# Nanobody mutations at a helix and strand surface of Acinetobacter acylphosphatase

The site on Acinetobacter acylphosphatase combines a helix with neighbouring β-strands and mixes hydrophobic, polar and charged side chains. A binder must cover the nonpolar surface while satisfying any polar groups it shields from water. All structures and binding effects described here are computed, and none is measured.

Target sequence: MQQGFYLTVMGKVQGVGYRRWFAKQAQAKGLTGYVKNLANGEVEAVIYGERCAVQEMLDQSLVGPSRAEVTYLHYRSYDQTDDQGFSIVR

Starting nanobody (VHH): QVQLQESGGGLVQAGGSLRLSCAASGRTSSLRAMGWFRQAPGKEREFVAAIDLSDGSTKYVDSVKGRFTISRDNSKNTVYLEMNSLKPEDTAVYYCGAILKLQEISTDPNYYAYWGQGTQVTVSS

Predicted structure:
């Protein structure tokens, strides 16, 4: 069963290896989508794939890599169409 | 991961009562809130009630206020929906959903990360 989420991550989440960590986790889980730093200091991501893998990625996003401090995680269901893998977007 | 399992649905006469249960298992410490939605055939999934697992605060859709009560038993990782004064328009599949920590509690089903398989409630006149 497939599932997708759009999410924004707030807190100490830029300049701490969050995007690289996120992409590595998402790729290892076979998810498609992207992760991107926003100008306002937040991190934006789309994840899509098998339901259990997507849910695990969301759970992990609450914590992030050791240098990150996540204070807020906004997510909502998202229909994914065409991403072929998982990438870091500039 | 979190698994949600609903139970307690069935057939009941108008004016009757049912109690739904939703048991959460797995990594339940990551959950902020649990809630109930319902879906009648051909309709979108509608918010019914939610409860914050930390402080017990609740939210209801107006059409069920005074008739339905959501409650929790944190020791069993279970939430309940006590449905009284049931009407035929309450007929639907009732779904349990869950929201992760750090997300705001919402009436929008798109904000729920986990869902159960649903339990049928049928209210006959």
């Amino acid at each position: 069963m497939q599932q997708g989420f759009y999410l924004t991550v707030m807190g100490k989440v830029q300049g701490v290896g969050y995007r690289r960590w996120f992409a590595k986790q998402a790729q290892a889980k076979g998810l498609t989508g992207y992760v991107k730093n926003l100008a306002n200091g937040e991190v934006e991501a789309v994840i899509y794939g098998e339901r259990c893998a997507v849910q695990e990625m969301l759970d992990q996003s609450l914590v992030g890599p050791s240098r990150a401090e996540v204070t807020y995680l906004h997510y909502r269901s998202y229909d994914q169409t065409d991403d072929q893998g998982f990438s870091i977007v500039r | 991961q979190v698994q949600l399992q609903e139970s307690g649905g069935g057939l009941v006469q108008a004016g009757g009562s049912l109690r739904l249960s939703c048991a959460a298992s797995g990594r339940t410490s990551s959950l902020r809130a649990m809630g109930w939605f319902r879906q009648a055939p051909g309709k979108e999934r509608e918010f019914v009630a939610a409860i914050d697992l930390s402080d017990g605060s609740t939210k209801y859709v107006d059409s069920v206020k005074g008739r339905f009560t959501i409650s929790r038993d944190n020791s069993k990782n279970t939430v309940y929906l006590e449905m009284n004064s049931l009407k035929p328009e309450d007929t639907a599949v009732y779904y349990c959903g869950a929201i992760l920590k750090l997300q705001e509690i919402s009436t929008d089903p798109n904000y729920y990360a986990y869902w159960g398989q649903g339990t049928q409630v049928t209210v006959s006149s």

Numbering runs sequentially along each chain and follows no antibody scheme. Mutations are in the binder, within its CDR3 loop unless stated, and named residues such as D59 belong to the target unless assigned to the binder. Each step is compared with the parent sequence, the best design up to that point.

## 1. Position 114

The mutation is Y to R at position 114, where tyrosine rests against Q55 and hydrogen-bonds to D59 on the helix. In this model, it appears to leave the binder worse at binding. Arginine keeps the Q55 contact and forms a salt bridge with D59, but an exposed charge pair may not compensate for losing the rigid ring.

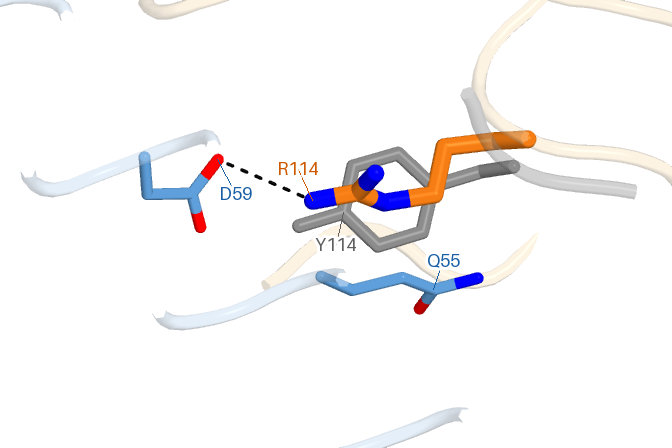
Y to R at position 114 beside Q55 and D59, with the old side chain gray, the new one orange and target residues blue. Each close-up shows one of several predicted models, with close polar atoms joined by dashes; the text counts only contacts that most of the models share.

## 2. Positions 102, 111 and 114

This step combines L to I at position 102, Y to W at position 111 and Y to L at position 114. The leucine lies against L62, V70, T71 and Y72, while the tyrosines contact Y75 and R76, and Q55 and D59, respectively. The modelled variant is seemingly a far weaker binder. No reliable pose emerges, and the mutations cannot be judged separately.

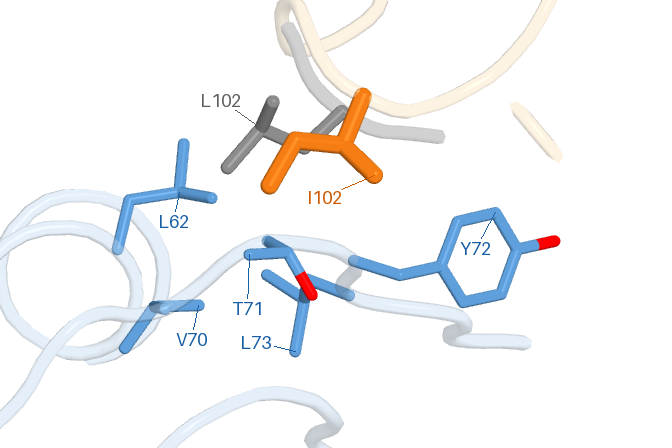
L to I at position 102, with L62 and V70 through L73.

## 3. Position 100

L to H at position 100 replaces a leucine set against L58, L62 and Y75. Predicted binding trails far behind that of the parent sequence. The pose is uncertain, but a polar imidazole probably suits this hydrophobic patch poorly.

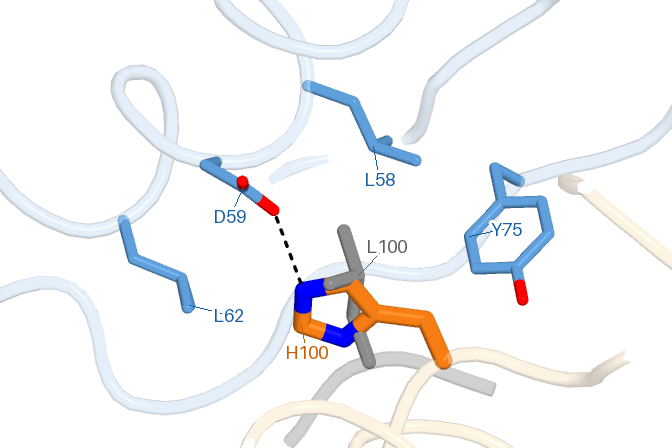
L to H at position 100, with L58, D59, L62 and Y75.

## 4. Position 113

A to L at position 113 enlarges a residue that touches Y75 and hydrogen-bonds through its backbone to Q55. The predicted affinity exceeds that of the parent sequence, and the mutation is carried forward. Leucine reaches F5, Q55, L58 and Y75, probably filling hydrophobic space between helix and sheet that alanine leaves empty. Elsewhere, D59 gains a hydrogen bond from binder S30 and contact with binder L100.

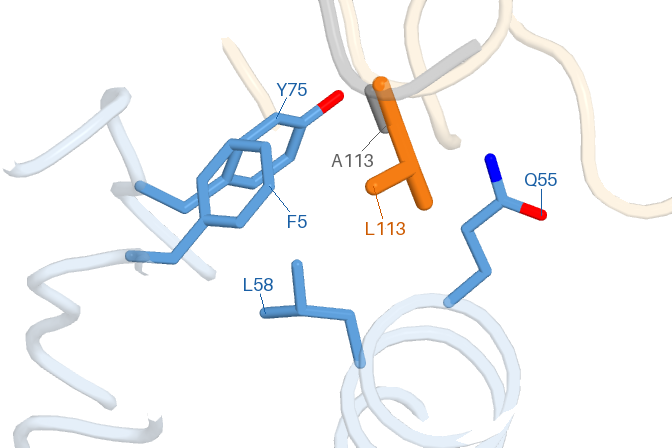
A to L at position 113, with F5, Q55, L58 and Y75.

## 5. Position 102

The mutation is L to D at position 102. This leucine contacts L62 and V70 through Y72, and its backbone pairs with that of L73. The complex is predicted to weaken greatly. No dependable pose results, plausibly because burying a carboxylate against nonpolar side chains is costly.

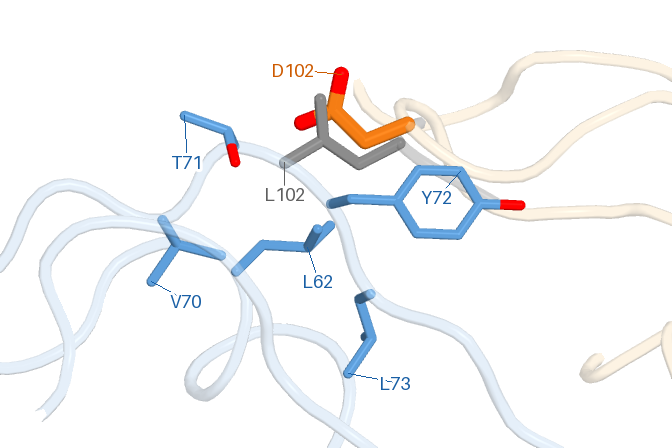
L to D at position 102, with L62 and V70 through L73.

## 6. Position 104

E to D at position 104 shortens a glutamate that only grazes Y72. In this model, the binder appears no better or worse, so the parent sequence stays. Aspartate lies against Y72 and hydrogen-bonds to it, though an exposed bond may offer little over bonding to water.

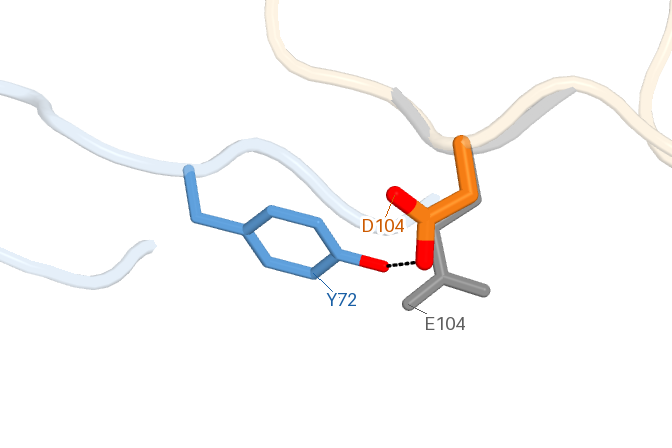
E to D at position 104, beside Y72.

## 7. Position 102

L to V at position 102 shortens the side chain facing L62 and V70 through Y72. The modelled variant is seemingly a much weaker binder and has no trustworthy pose. Hydrophobicity alone appears insufficient, since valine may lack the reach to fill this site.

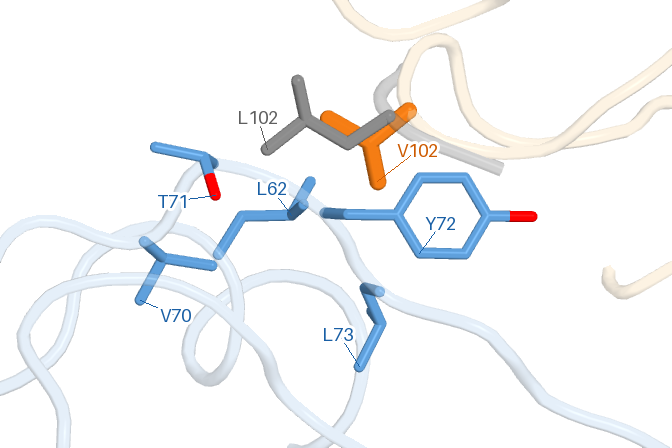
L to V at position 102, with L62 and V70 through L73.

## 8. Position 112

Y to R at position 112 replaces a tyrosine in marginal contact with F5 and Y75. Predicted binding falls far below that of the parent sequence, with no reliable pose. Such light contacts do not explain the loss, although the ring may support the loop's conformation.

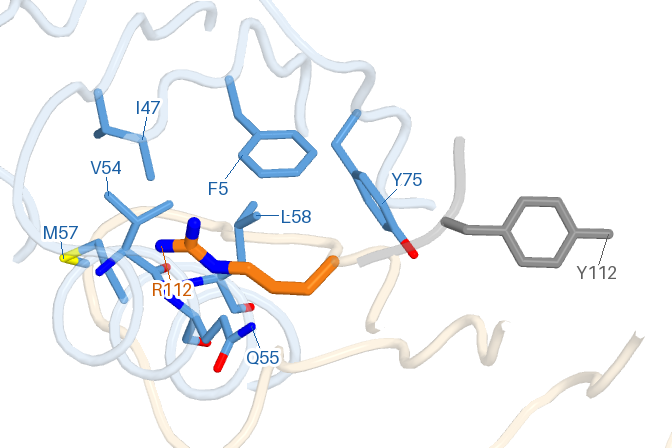
Y to R at position 112, laid onto the parent's pose, with target residues including F5, Q55, L58 and Y75.

## 9. Position 30

In CDR1, S to I at position 30 replaces a serine that hydrogen-bonds to D59. The computed affinity surpasses that of the parent sequence, and isoleucine is retained. It rests on D59 and L62, probably extending the hydrophobic cover over the helix. Binder Q103 also gains a hydrogen bond to H74, while D59 loses its salt bridge with binder R27 and its contact with binder L100.

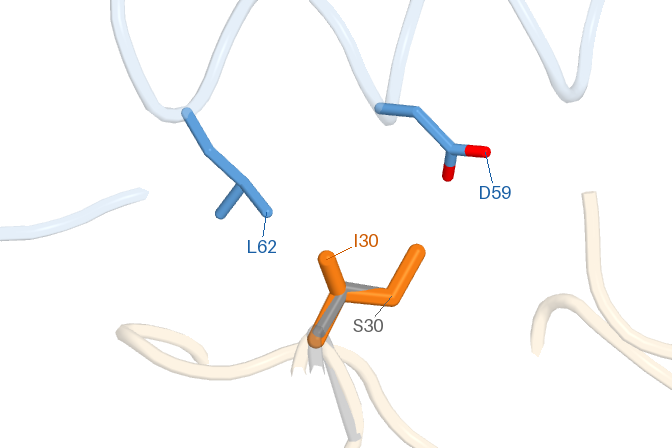
S to I at position 30, with D59 and L62.

## 10. Positions 100, 104 and 114

The mutations are L to F at position 100, E to Q at position 104 and Y to F at position 114. The leucine contacts L58, L62 and Y75, while the glutamate now hydrogen-bonds to Y72 and the tyrosine to D59. Together they weaken the modelled complex greatly, leaving its pose unresolved. Crowding at position 100 or loss of the tyrosine hydroxyl could contribute, but neither is isolated.

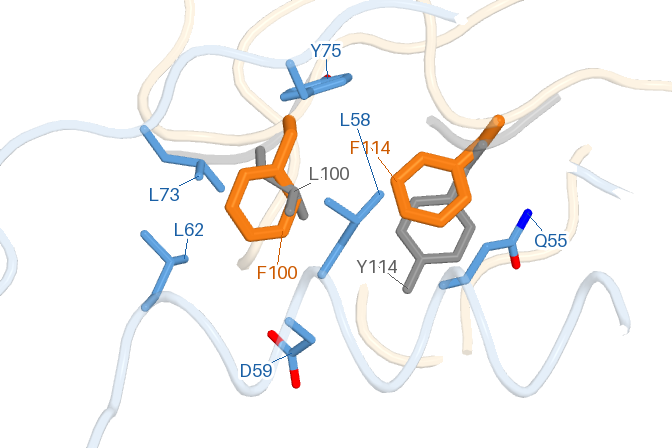
L to F at position 100 and Y to F at position 114, with target residues including Q55, D59, L62 and Y75.

## 11. Position 103

Q to I at position 103 replaces a glutamine that lies along H74 and Y75, hydrogen-bonding to H74 and the Y75 backbone. In this model, binding appears far worse, and no credible pose is found. Isoleucine cannot supply the amide's hydrogen bonds, which probably help anchor the loop to the strand.

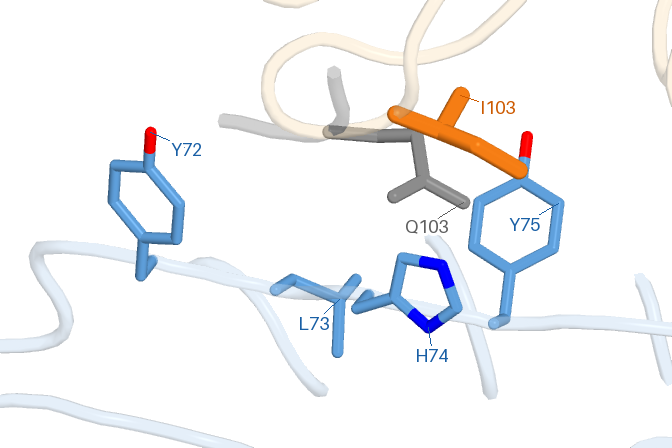
Q to I at position 103, with Y72 through Y75.

## 12. Position 102

L to F at position 102 puts a ring where leucine meets L62 and V70 through Y72. The modelled variant is seemingly a far weaker binder. Phenylalanine contacts L62, T71, Y72 and L73, but loses V70 and the backbone hydrogen bond to L73. Its bulk may push the loop off the strand, which, together with the aspartate and valine results, suggests a close fit to leucine.

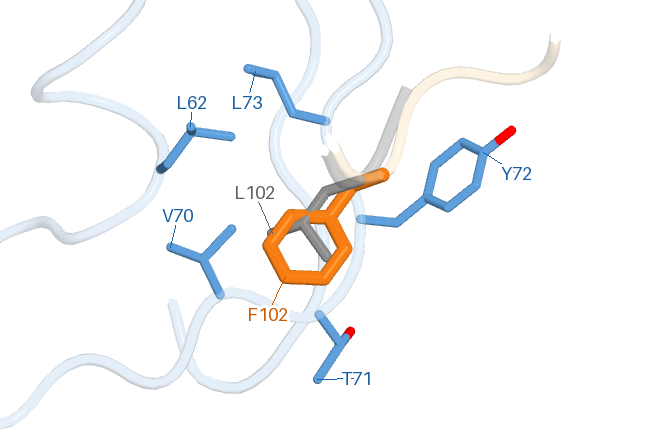
L to F at position 102, with L62 and V70 through L73.

## 13. Position 30

I to M at position 30 changes the CDR1 residue resting on D59 and L62. Predicted binding trails that of the parent sequence. Methionine touches the same residues, so the contacts give no explanation, though its more flexible chain may cost more to immobilize.

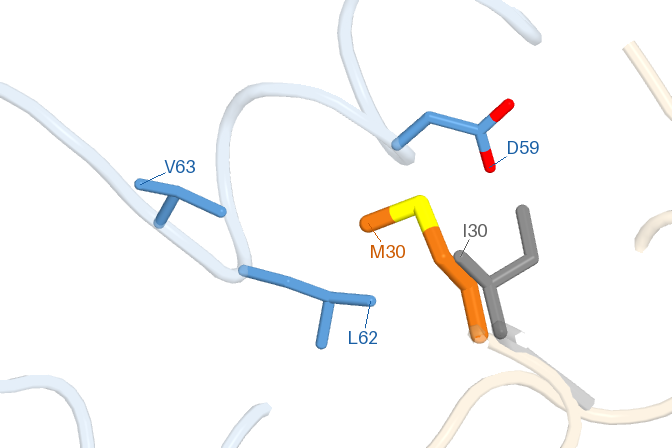
I to M at position 30, with D59, L62 and V63.

## 14. Position 114

Y to N at position 114 replaces the tyrosine bridging Q55 and D59. The predicted affinity lies far below that of the parent sequence, and the pose is unreliable. Asparagine may be too short to serve both residues, and like arginine it lacks the ring.

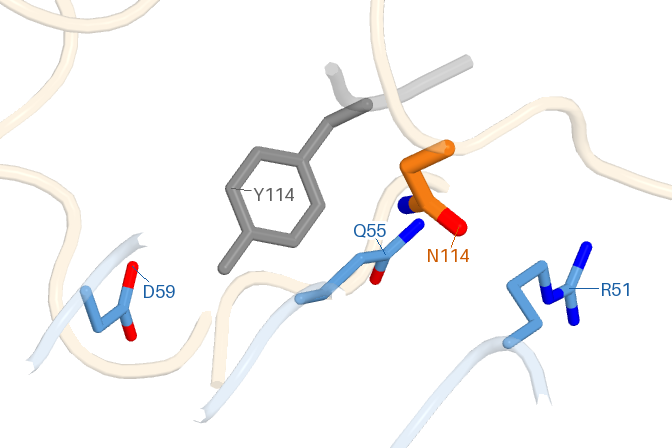
Y to N at position 114, with R51, Q55 and D59.

## 15. Positions 30, 102 and 113

This step combines I to R at position 30 in CDR1, L to G at position 102 and L to I at position 113. The old residues all contact the helix, and the leucines also reach the strands. The complex is predicted to weaken severely, with no settled pose. Removing the side chain at position 102 could suffice, given the earlier results there, but its share is unknown.

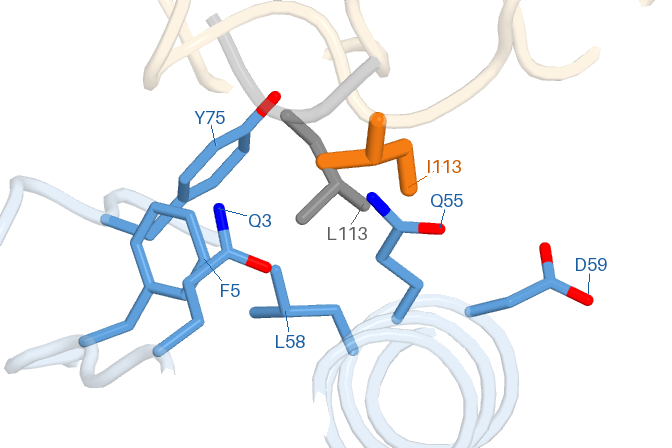
L to I at position 113, with target residues including F5, Q55, L58 and Y75.

## 16. Positions 30, 103 and 104

The mutations are I to H at position 30 in CDR1, Q to M at position 103 and E to V at position 104. The old residues contact D59 and L62, H74 and Y75, and Y72, respectively. In this model, the binder appears far worse. All keep those neighbours, and D59 gains a hydrogen bond from the histidine, a salt bridge with binder R27 and contact with binder L100. However, the hydrogen bonds from positions 103 and 104 to the strand disappear, which may outweigh those gains.

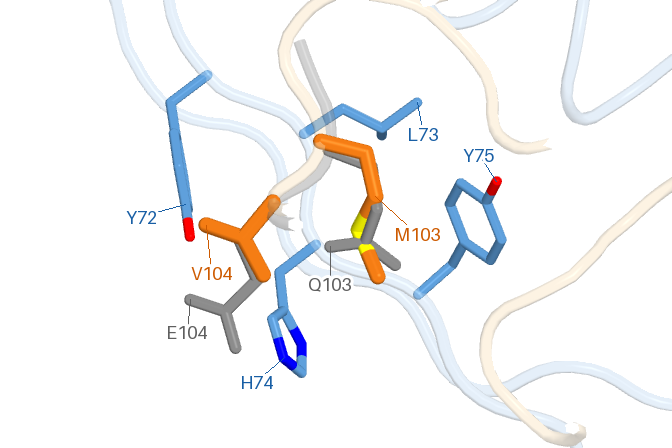
Q to M at position 103 and E to V at position 104, with Y72 through Y75.

## 17. Position 99

I to Y at position 99 enlarges a residue that just brushes Y75. The modelled variant is seemingly a much weaker binder and cannot be placed reliably. That slight contact does not account for the result, but a large ring might distort the loop.

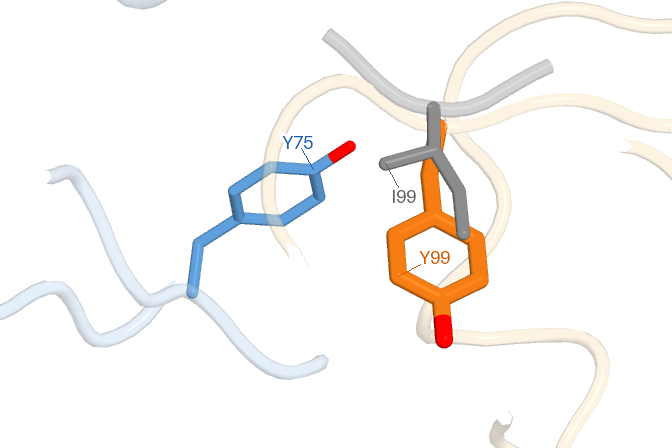
I to Y at position 99, near Y75.

## 18. Positions 100, 102 and 114

This step makes L to E at position 100, L to I at position 102 and Y to I at position 114. Both leucines contact L62 and the strand, and the tyrosine bonds to D59. Predicted binding trails far behind that of the parent sequence, without a dependable pose. Charge against the hydrophobic patch is a plausible cause, though the other positions are also sensitive.

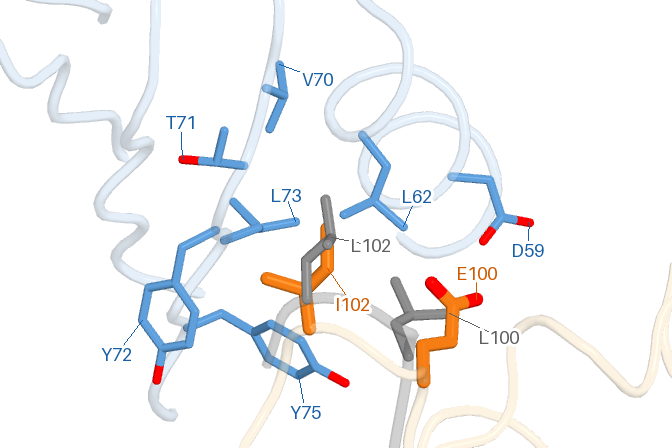
L to E at position 100 and L to I at position 102, with target residues including L62, V70, L73 and Y75.

## 19. Positions 27, 104 and 110

The mutations are R to N at position 27 in CDR1, E to D at position 104 and N to G at position 110. The arginine has no stable target contact, the glutamate hydrogen-bonds to Y72, and the asparagine lies against S77 and bonds to it through its backbone. The predicted affinity exceeds that of the parent sequence, and all are kept.

Position 27 still makes no steady contact, aspartate both bonds to and rests on Y72, and glycine keeps only the backbone pairing with S77. Glycine may ease the loop's turn, but no mutation can be credited individually, and aspartate alone made little difference in an earlier parent.

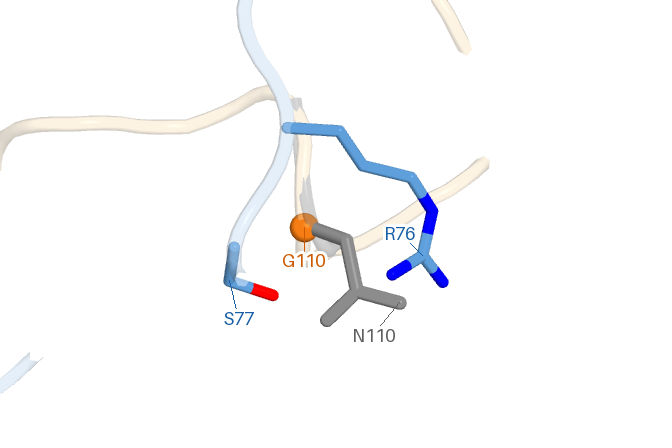
N to G at position 110, with R76 and S77.

## Final design and requirements of the site

The best design is the variant from step 19, predicted to bind far better than the start, with a confidently modelled interface. It carries binder residues N27, I30, D104, G110 and L113.

Final sequence: QVQLQESGGGLVQAGGSLRLSCAASGNTSILRAMGWFRQAPGKEREFVAAIDLSDGSTKYVDSVKGRFTISRDNSKNTVYLEMNSLKPEDTAVYYCGAILKLQDISTDPGYYLYWGQGTQVTVSS

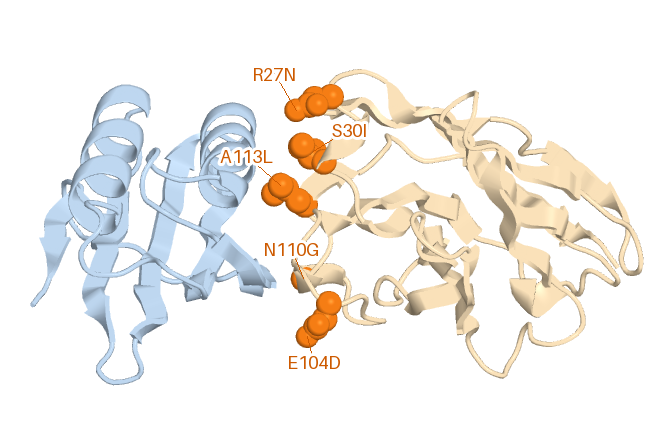
The final complex, with the target pale blue, the binder pale orange and side chains that differ from the start as orange spheres.

The predictions favor aliphatic side chains fitted to the surface between helix and sheet: leucine at position 100 against L58, L62 and Y75, leucine at 102 against L62 and V70, leucine at 113 reaching F5, and isoleucine at 30 over L62.

Around this core, they favor glutamine at position 103 for H74 and the Y75 backbone, and tyrosine at 114 for Q55 and D59. In the final model, the backbone at positions 100, 102, 110 and 111 hydrogen-bonds along the strand from L73 to S77. Binder D104 bonds to Y72, and binder D108 forms a salt bridge with R76.

The predictions disfavor polar or charged groups at positions 100 and 102, smaller or bulkier substitutes at 102, and loss of the amide at 103 or the tyrosine at 114. Even the lightly contacting positions 99 and 112 reject the replacements tried, and an added hydrogen bond or salt bridge does not by itself improve predicted binding.